Sequence edits in a minibinder against a Nocardia HEAT repeat protein

Target, a HEAT repeat protein from Nocardia or possibly one domain of it: MRIDDAAWQVILGAASVPGQPPTTPNEILRHFGVEDGKRLGLDLMESAAARRDPDDLEAAMIVASLFGIDADHVEIYLRLATENWHRAQESITFQLGLFGDPRAVDVLLRLCEWVPDHLAWDDNRALASKAVHALARIPGDDAERALLSVLSSEDPTVRAMARRQHDKRTRR

Starting minibinder, 73 residues: MKSIDEIIKGYKKKIIEKYEKKFGVDVSNDDSYYSITNEYDNAVRLKAKQLVKDGEYDKAEEFLDEVIEEILQ

Predicted starting complex, target first:
């Protein structure tokens, strides 16, 4: 399922950006001729990933965010999170934190340290910050052990992030 | 002529600088900054990329400045 120019305009209109007329969720469903927006978002992401199309992936994630996601979306996010061909690592990481699913712990731990090529400029380490926050939101001992291991990161910015979130987690 | 990656890098540096100055924080240790800006990240890149592909570089920069103003309001 490709995203044509008309679909791009509809999808961008649903995003919170200045200068766009508001697009309703129903306009998106009508454009694609479907009734299930959650399934639409998943299908668009799977299609973009199969074609390794980074722009279609980002648009698909706007649709998925708009209609909501479920366990099937978590699975595709876990596959894509550490791949370098796209530019959606920050958005995926943020979404994994919202889900709070323990299946994400190992992937999030890697995202605390990994710098994708397109983010090499970022001295503030936005991706690592999102990954540390996501780990801190996931319940259970695996997430806590992962967060503790980030305290040994070679990056002092990442160590400070982990310290802050671990301290908040233990204060309860 | 700037690439889309250079344009987006400039936008992200500008909003971080303005946010940190306005709120007196370091975004690498702020609980709110990346949550507030996350919903803009994909849409901003895609819209700016569309404008750049159309040769509308001044409009892309103006759009990004408008997003910064909206986030910081």
């Amino acid at each position: 399922m490709r995203i044509d120019d008309a679909a791009w305009q509809v999808i961008l209109g649903a995003a919170s950006v200045p200068g766009q007329p508001p697009t309703t969720p129903n306009e998106i469903l009508r454009h694609f001729g479907v009734e299930d927006g959650k399934r639409l978002g998943l299908d668009l992401m799977e299609s973009a990933a199969a074609r390794r199309d980074p722009d279609d992936l980002e648009a698909a994630m706007i649709v998925a965010s708009l209609f909501g996601i479920d366990a099937d979306h978590v699975e595709i996010y876990l596959r894509l999170a550490t791949e370098n061909w796209h530019r959606a690592q920050e958005s995926i990481t943020f979404q994994l934190g919202l889900f709070g699913d323990p299946r994400a712990v190992d992937v999030l731990l890697r995202l605390c340290e990994w710098v994708p090529d397109h983010l090499a400029w970022d001295d503030n380490r936005a991706l690592a910050s999102k990954a540390v926050h996501a780990l801190a939101r996931i319940p259970g001992d695996d997430a806590e052990r992962a967060l503790l291991s980030v305290l040994s990161s070679e990056d002092p910015t990442v160590r400070a992030m982990a310290r802050r979130q671990h301290d908040k987690r233990t204060r309860r | 002529m700037k690439s889309i990656d250079e344009i987006i890098k400039g936008y992200k540096k500008k909003i971080i600088e303005k946010y940190e100055k306005k709120f007196g924080v370091d975004v690498s240790n702020d609980d709110s900054y990346y949550s507030i800006t996350n919903e803009y990240d994909n849409a901003v890149r895609l819209k700016a990329k569309q404008l750049v592909k159309d040769g509308e570089y001044d409009k892309a920069e103006e759009f990004l400045d408008e997003v910064i103003e909206e986030i910081l309001q």

The site ran from a nonpolar patch at target Trp8, Leu12 and Ala59, bordered by acidic Asp55 and Glu58, past Phe94 to a basic end at Arg164 and Lys168. The binder's second helix covered the nonpolar patch, and the preceding loop stretched across to the basic end. Its first helix lay against target Trp121, and its third against target Val17 and Pro18. All structures and binding effects reported here were computed, not measured.

Round 1. K49R/V67G was predicted to bind worse than the starting design. Binder Lys49, in the second helix, had formed a salt bridge with target Asp55, whereas arginine lay against the like-charged target Arg87. In the third helix, glycine gave up the packing of binder Val67 against target Pro18. Charge repulsion, lost packing or glycine's poor fit to a helix could each have contributed, and neither edit was kept.

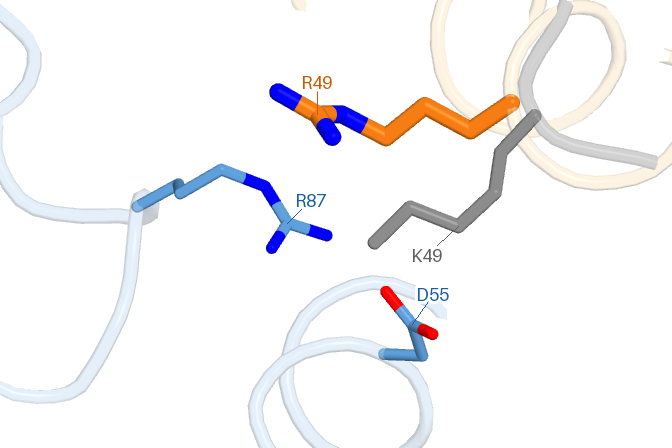
K49R is shown with target Asp55 and Arg87, with the old side chain gray, the new one orange and target residues blue, as in all close-ups. In every panel, a dashed line is a polar contact in that particular model; a bond that most other predictions lack is treated as absent in the text.

Round 2. N29D/Y34L, both in the binder loop, left predicted affinity about the same. Binder Asn29 had made a backbone hydrogen bond to target Arg164, while aspartate formed salt bridges with Arg164 and Lys168 and a hydrogen bond to Gln165. However, binder Asp31 lost its own links to target Arg164 and Gln165, suggesting an exchange of partners with little net gain. Binder Leu34 retained tyrosine's contact with target Lys130 and traded Ala126 and Ser129 for His133. The starting design was retained.

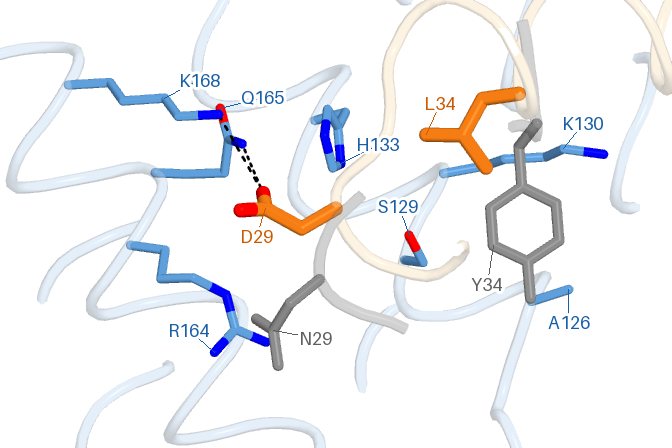
Y34L and N29D are shown with target Ala126, Ser129, Lys130, His133, Arg164, Gln165 and Lys168.

Round 3. With K9Y/R45K, the modelled interaction became weaker. In the first helix, binder Tyr9 rested on target Trp121, as lysine had. In the second, binder Lys45 formed a salt bridge with target Glu58 and a hydrogen bond to the backbone of Arg87, where arginine had packed against both residues. Elsewhere, binder Lys13 left target Trp121, and binder Asp41 lost its salt bridge with target Lys130. These losses may have outweighed the new bonds, and the pair was dropped.

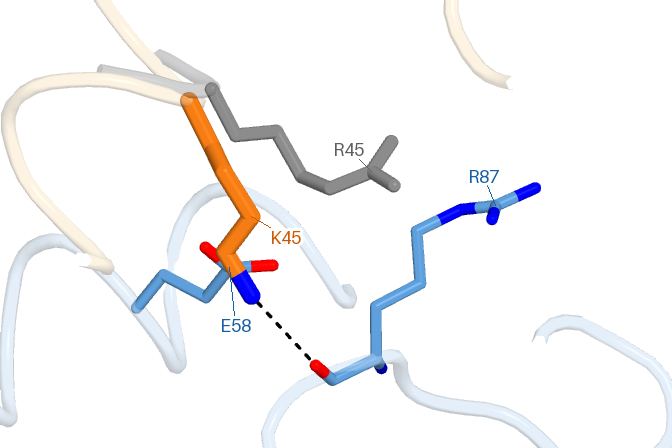
R45K is shown with target Glu58 and Arg87.

Round 4. L46E/F63L gave a far poorer predicted binder. Binder Leu46, in the second helix, had nestled among target Trp8, Leu12, Glu58 and Ala59. Glutamate lost the nonpolar partners in that group and brought a negative charge close to target Asp55 and Glu58. In the third helix, binder Leu63 preserved phenylalanine's contact with target Val17. L46E was therefore the likelier cause, although it was not tested alone. Both edits were discarded.

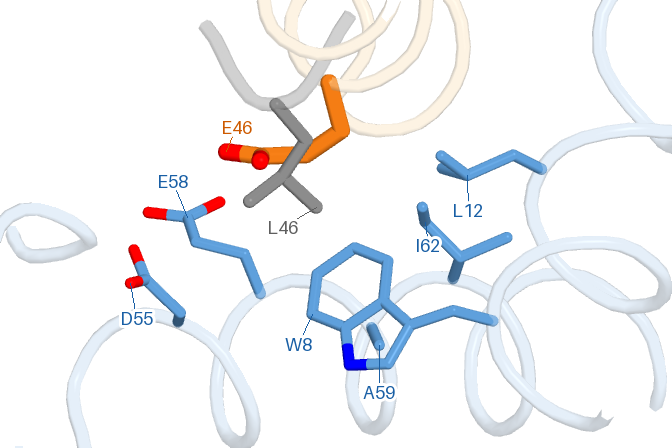
L46E is shown with target Trp8, Leu12, Asp55, Glu58, Ala59 and Ile62.

Round 5. N29D/E70V was predicted to bind about as well as the starting design. Binder Asp29 again replaced a backbone hydrogen bond with a salt bridge to target Arg164, and binder Asp31 again lost its own, as though the two acids competed for one partner. Binder position 70, in the third helix, only grazed target Pro18 with either side chain. Neither edit was adopted.

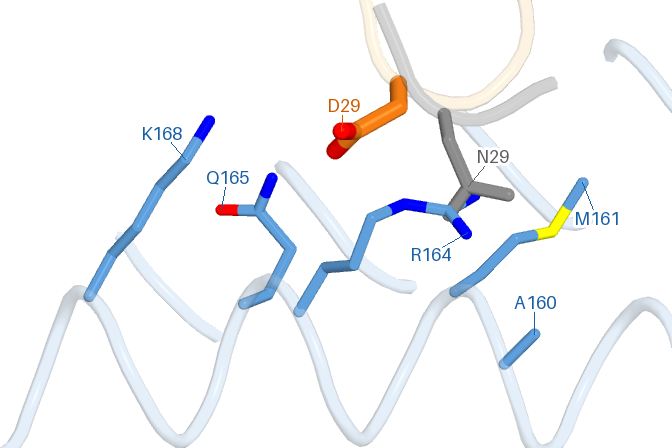
N29D is shown with target Ala160, Met161, Arg164, Gln165 and Lys168.

Round 6. With N38G, predicted affinity rose. Binder Asn38, in the loop, had leaned on target Phe94, whereas glycine made only marginal contact with target Lys130. Binder Tyr34 now left target Ala126 and packed against Phe94 and His133, and binder Lys47 gained a hydrogen bond to target Gln20. Removing the side chain may have given the loop room or flexibility to seat the tyrosine among aromatic neighbours. This became the best design so far.

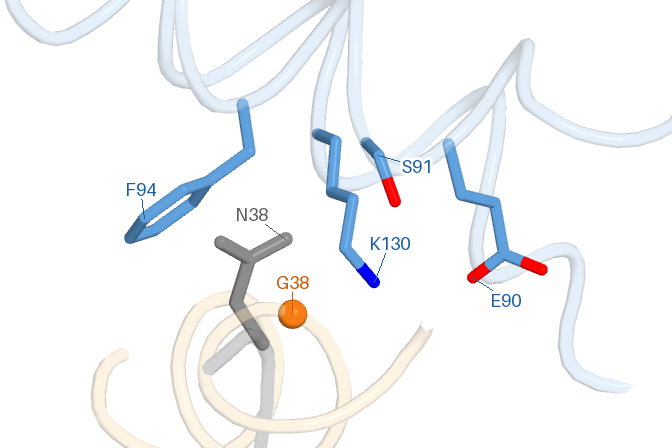
N38G is shown with target Glu90, Ser91, Phe94 and Lys130.

Round 7. K12H/D31W was predicted to bind far worse than the N38G design. In the first helix, binder His12 still touched target Trp121 but lacked lysine's salt bridge with Glu90. In the loop, binder Asp31 had formed salt bridges with target Arg164 and Lys168 and hydrogen bonds to His133 and Gln165. Tryptophan instead lay against target Phe94, Lys130 and His133, apparently displacing binder Tyr34 from its aromatic partners. Both edits removed charge pairs, so their shares of the loss could not be separated, and neither was kept.

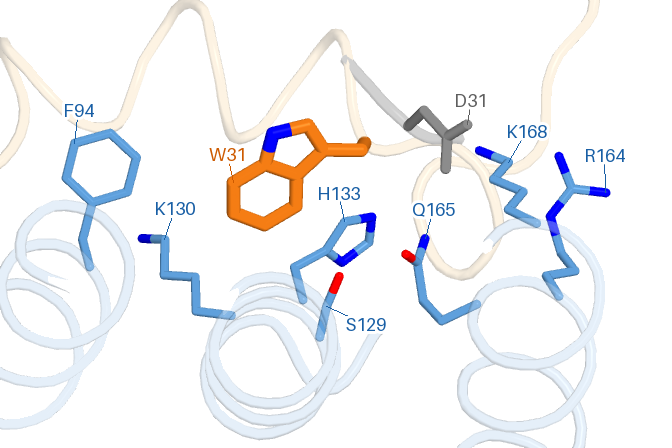
D31W is shown with target Phe94, Ser129, Lys130, His133, Arg164, Gln165 and Lys168.

Round 8. V27I made no appreciable difference to predicted binding. At this binder loop position, valine and isoleucine both rested against target Asn124, a polar residue that probably offered little to an extra nonpolar carbon. The N38G design remained the best so far.

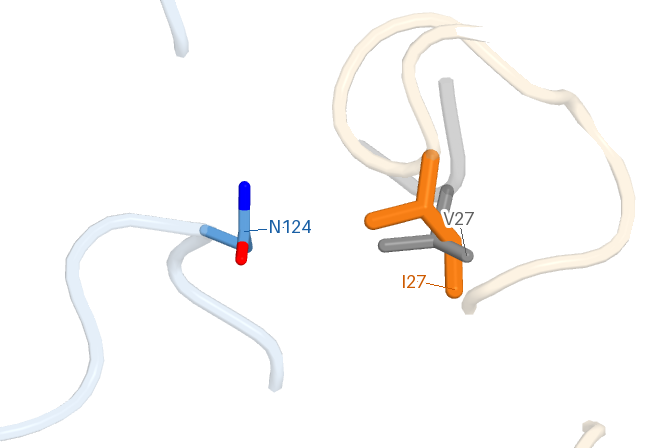
V27I is shown with target Asn124.

Round 9. T37G/V44I was expected neither to help nor to hurt. Binder Thr37, in the loop, had only brushed target Glu90 and Lys130, and glycine made no lasting contact. Binder position 44, in the second helix, had no consistent target partner before or after. Binder Tyr33 gained contacts with target Asn124 and Ala126, perhaps offset by losses at binder Asp31 and Leu46. The edits were not carried forward.

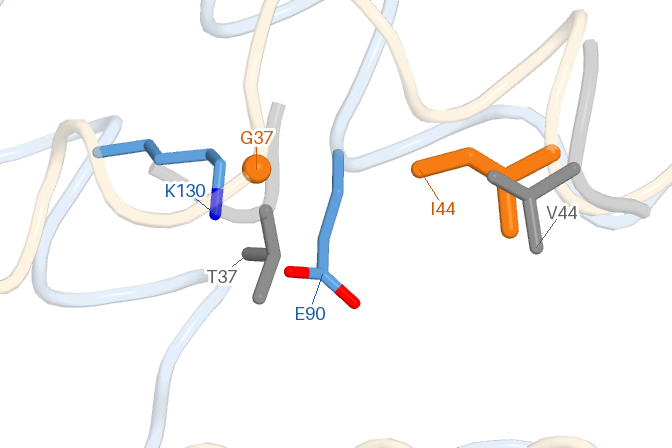
T37G and V44I are shown with target Glu90 and Lys130.

Round 10. After R45Y/K47Q, both in the second helix, the modelled interaction was about as strong as before. Tyrosine at binder position 45 disengaged from the target, removing both a salt bridge with Glu58 and a close approach to the like-charged Arg87, effects that may have cancelled. Binder Gln47 gave up lysine's contacts with target Val17 and Gln20 but stayed against Leu12 and hydrogen-bonded to its backbone. The pair was set aside.

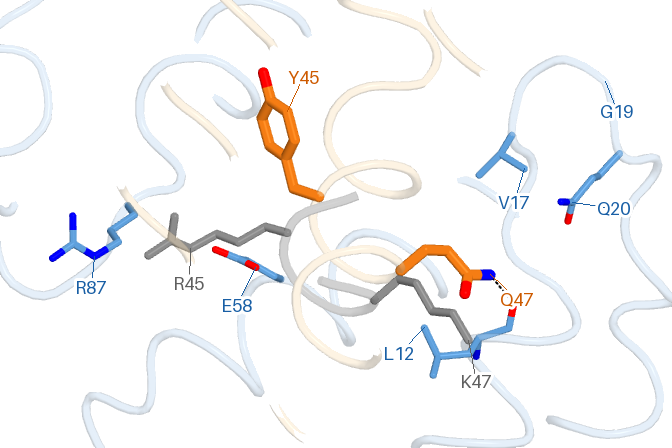
K47Q and R45Y are shown with target Leu12, Val17, Gly19, Gln20, Glu58 and Arg87.

Round 11. I16P/D41E left predicted affinity essentially level. Proline removed the contact between binder Ile16, in the first helix, and target Asn124. In the second helix, binder Glu41 remained near the like-charged target Glu90, as aspartate had been. Target Arg164 lost its salt bridge with binder Asp31 but gained one with binder Asp26, which may have compensated. Proline often disrupts helices, yet no net penalty appeared here. Neither edit was retained.

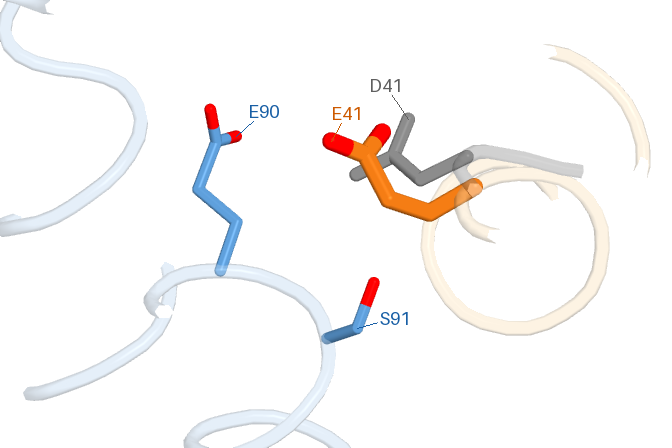
D41E is shown with target Glu90 and Ser91.

Round 12. With Y33Q/A43W, predicted affinity fell sharply. Binder Tyr33, in the loop, had lacked a steady partner, while glutamine hydrogen-bonded to the backbone of target Asn124 and touched Ala126. Binder Ala43, in the second helix, had lightly touched target Leu12, Ala15, Val17 and Ile62, and tryptophan pressed against Ala15 and Ile62. These gains did not explain the result. The bulky ring may have shifted the helix, since binder Asn42, Leu46 and Lys47 each lost a packing partner, but neither edit was isolated. Both were rejected.

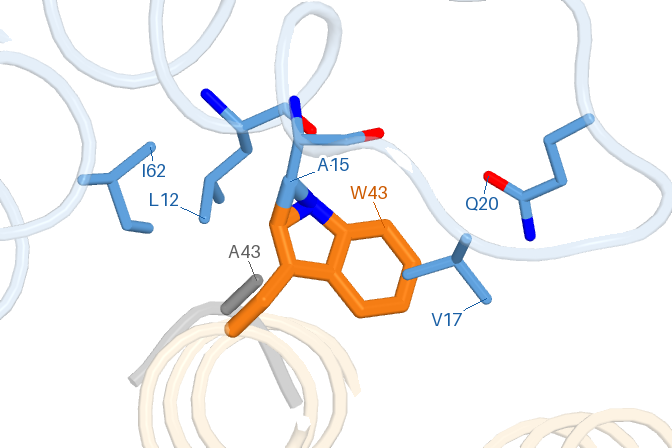
A43W is shown with target Leu12, Ala15, Val17, Gln20 and Ile62.

Round 13. N42S/Q50E, both in the second helix, produced a better predicted binder. Binder Asn42 had hydrogen-bonded to the backbone of target Glu58, whereas serine bonded to its side chain while preserving contacts with Ser91 and Ile62. Binder Glu50 kept glutamine's hydrogen bond to target Gln9 but no longer touched Trp8. Farther away, binder Tyr33 settled against target Asn124, Ala126 and Ser129. The smaller serine may have allowed a closer fit, although the gain could not be assigned to either edit. Both joined N38G in the best design so far.

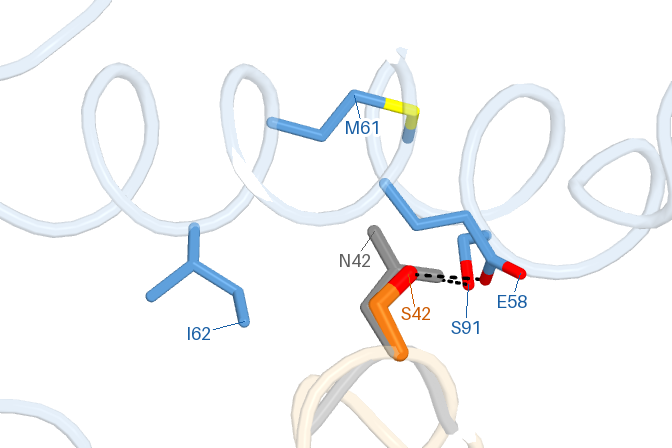
N42S is shown with target Glu58, Met61, Ile62 and Ser91.

Round 14. R45K was predicted to bind about as well as that new design. Like arginine, binder Lys45 formed a salt bridge with target Glu58 and a hydrogen bond to the backbone of Arg87, which probably made the two interchangeable. This pointed toward K9Y as the source of the loss in round 3, though the surrounding sequence had since changed. Arginine was retained.

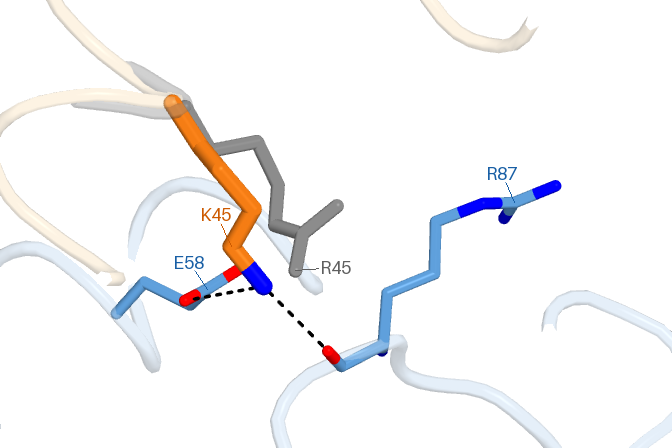
R45K is shown beside target Glu58 and Arg87.

Round 15. S42H left the modelled binding strength largely unchanged. Binder His42 reproduced serine's hydrogen bonds to target Glu58 and Ser91 and added packing against Ala88 and Ser91, while binder Tyr33 lost its packing against target Asn124 and Ala126. Tolerance of this larger residue suggested that hydrogen bonding mattered more here than small size. Serine stayed in place.

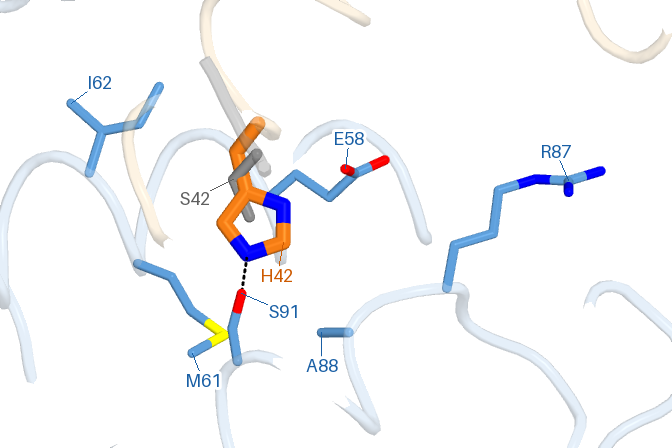
S42H is shown with target Glu58, Met61, Ile62, Arg87, Ala88 and Ser91.

Round 16. With S28Q/Y40K, both in the loop, the modelled interaction became stronger. Binder Ser28 had made only a backbone hydrogen bond to target Arg164. Glutamine kept it, packed against and hydrogen-bonded to target Asn124 and Thr157, and bonded to the backbone of Asp123. Binder position 40 only skimmed target Ala15 and Ser16 as either tyrosine or lysine. Elsewhere, binder Gly38 gained a backbone hydrogen bond to target Ser91. Glutamine's longer polar reach was the more evident explanation, although Y40K may have contributed. Both edits were kept.

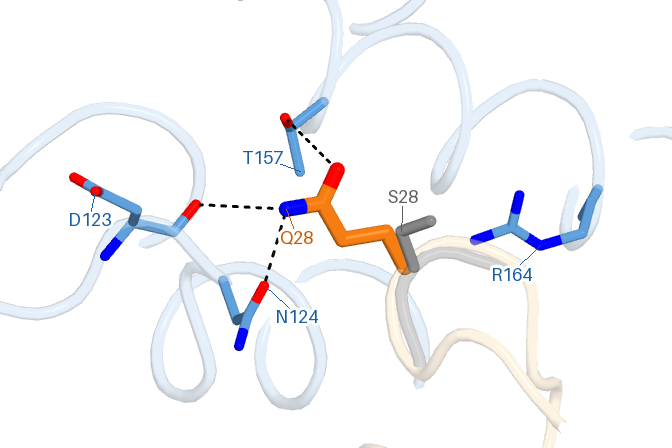
S28Q is shown with target Asp123, Asn124, Thr157 and Arg164.

The best design overall carried S28Q/N38G/Y40K/N42S/Q50E. It was predicted to bind far better than the starting design, and its interface was modelled with confidence.

Final sequence: MKSIDEIIKGYKKKIIEKYEKKFGVDVQNDDSYYSITGEKDSAVRLKAKELVKDGEYDKAEEFLDEVIEEILQ

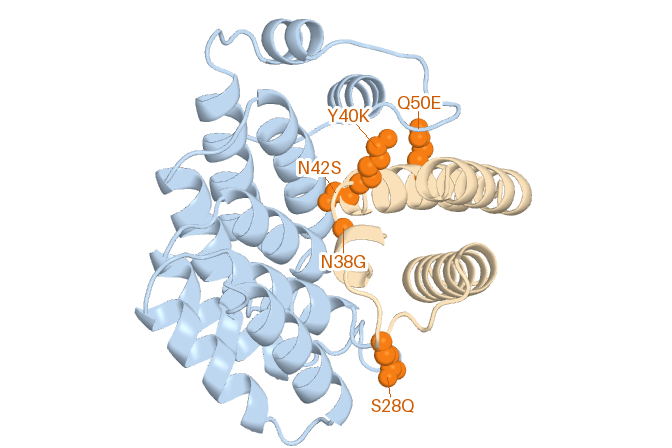
The final complex is shown with the target pale blue, the binder pale orange and the side chains that differ from the start as orange spheres.

Taken together, the predictions favored a nonpolar side chain at binder position 46, where leucine met target Trp8 and Ala59, and complementary charges across the site. Binder Asp31 paired with target Arg164 and Lys168, binder Lys12 with target Glu90, and binder Lys49 with target Asp55. In the binder loop, they favored glycine at 38, with Tyr34 against target Phe94 and His133, and a long hydrogen-bonding side chain at 28. Binder position 42 suited a hydrogen-bond partner for target Glu58, either serine or histidine, while position 45 was permissive.

The predictions argued against an acid at binder position 46, tryptophan at 31 or 43, and edits that broke the salt bridges at 12 or 49. Tyrosine at 9 and glycine at 67 were also suspect, though all these cautions rested on paired edits. An extra acid near target Arg164 brought no predicted gain. The favored binder kept its nonpolar anchor and charge pairs while fitting its loop more closely to the target.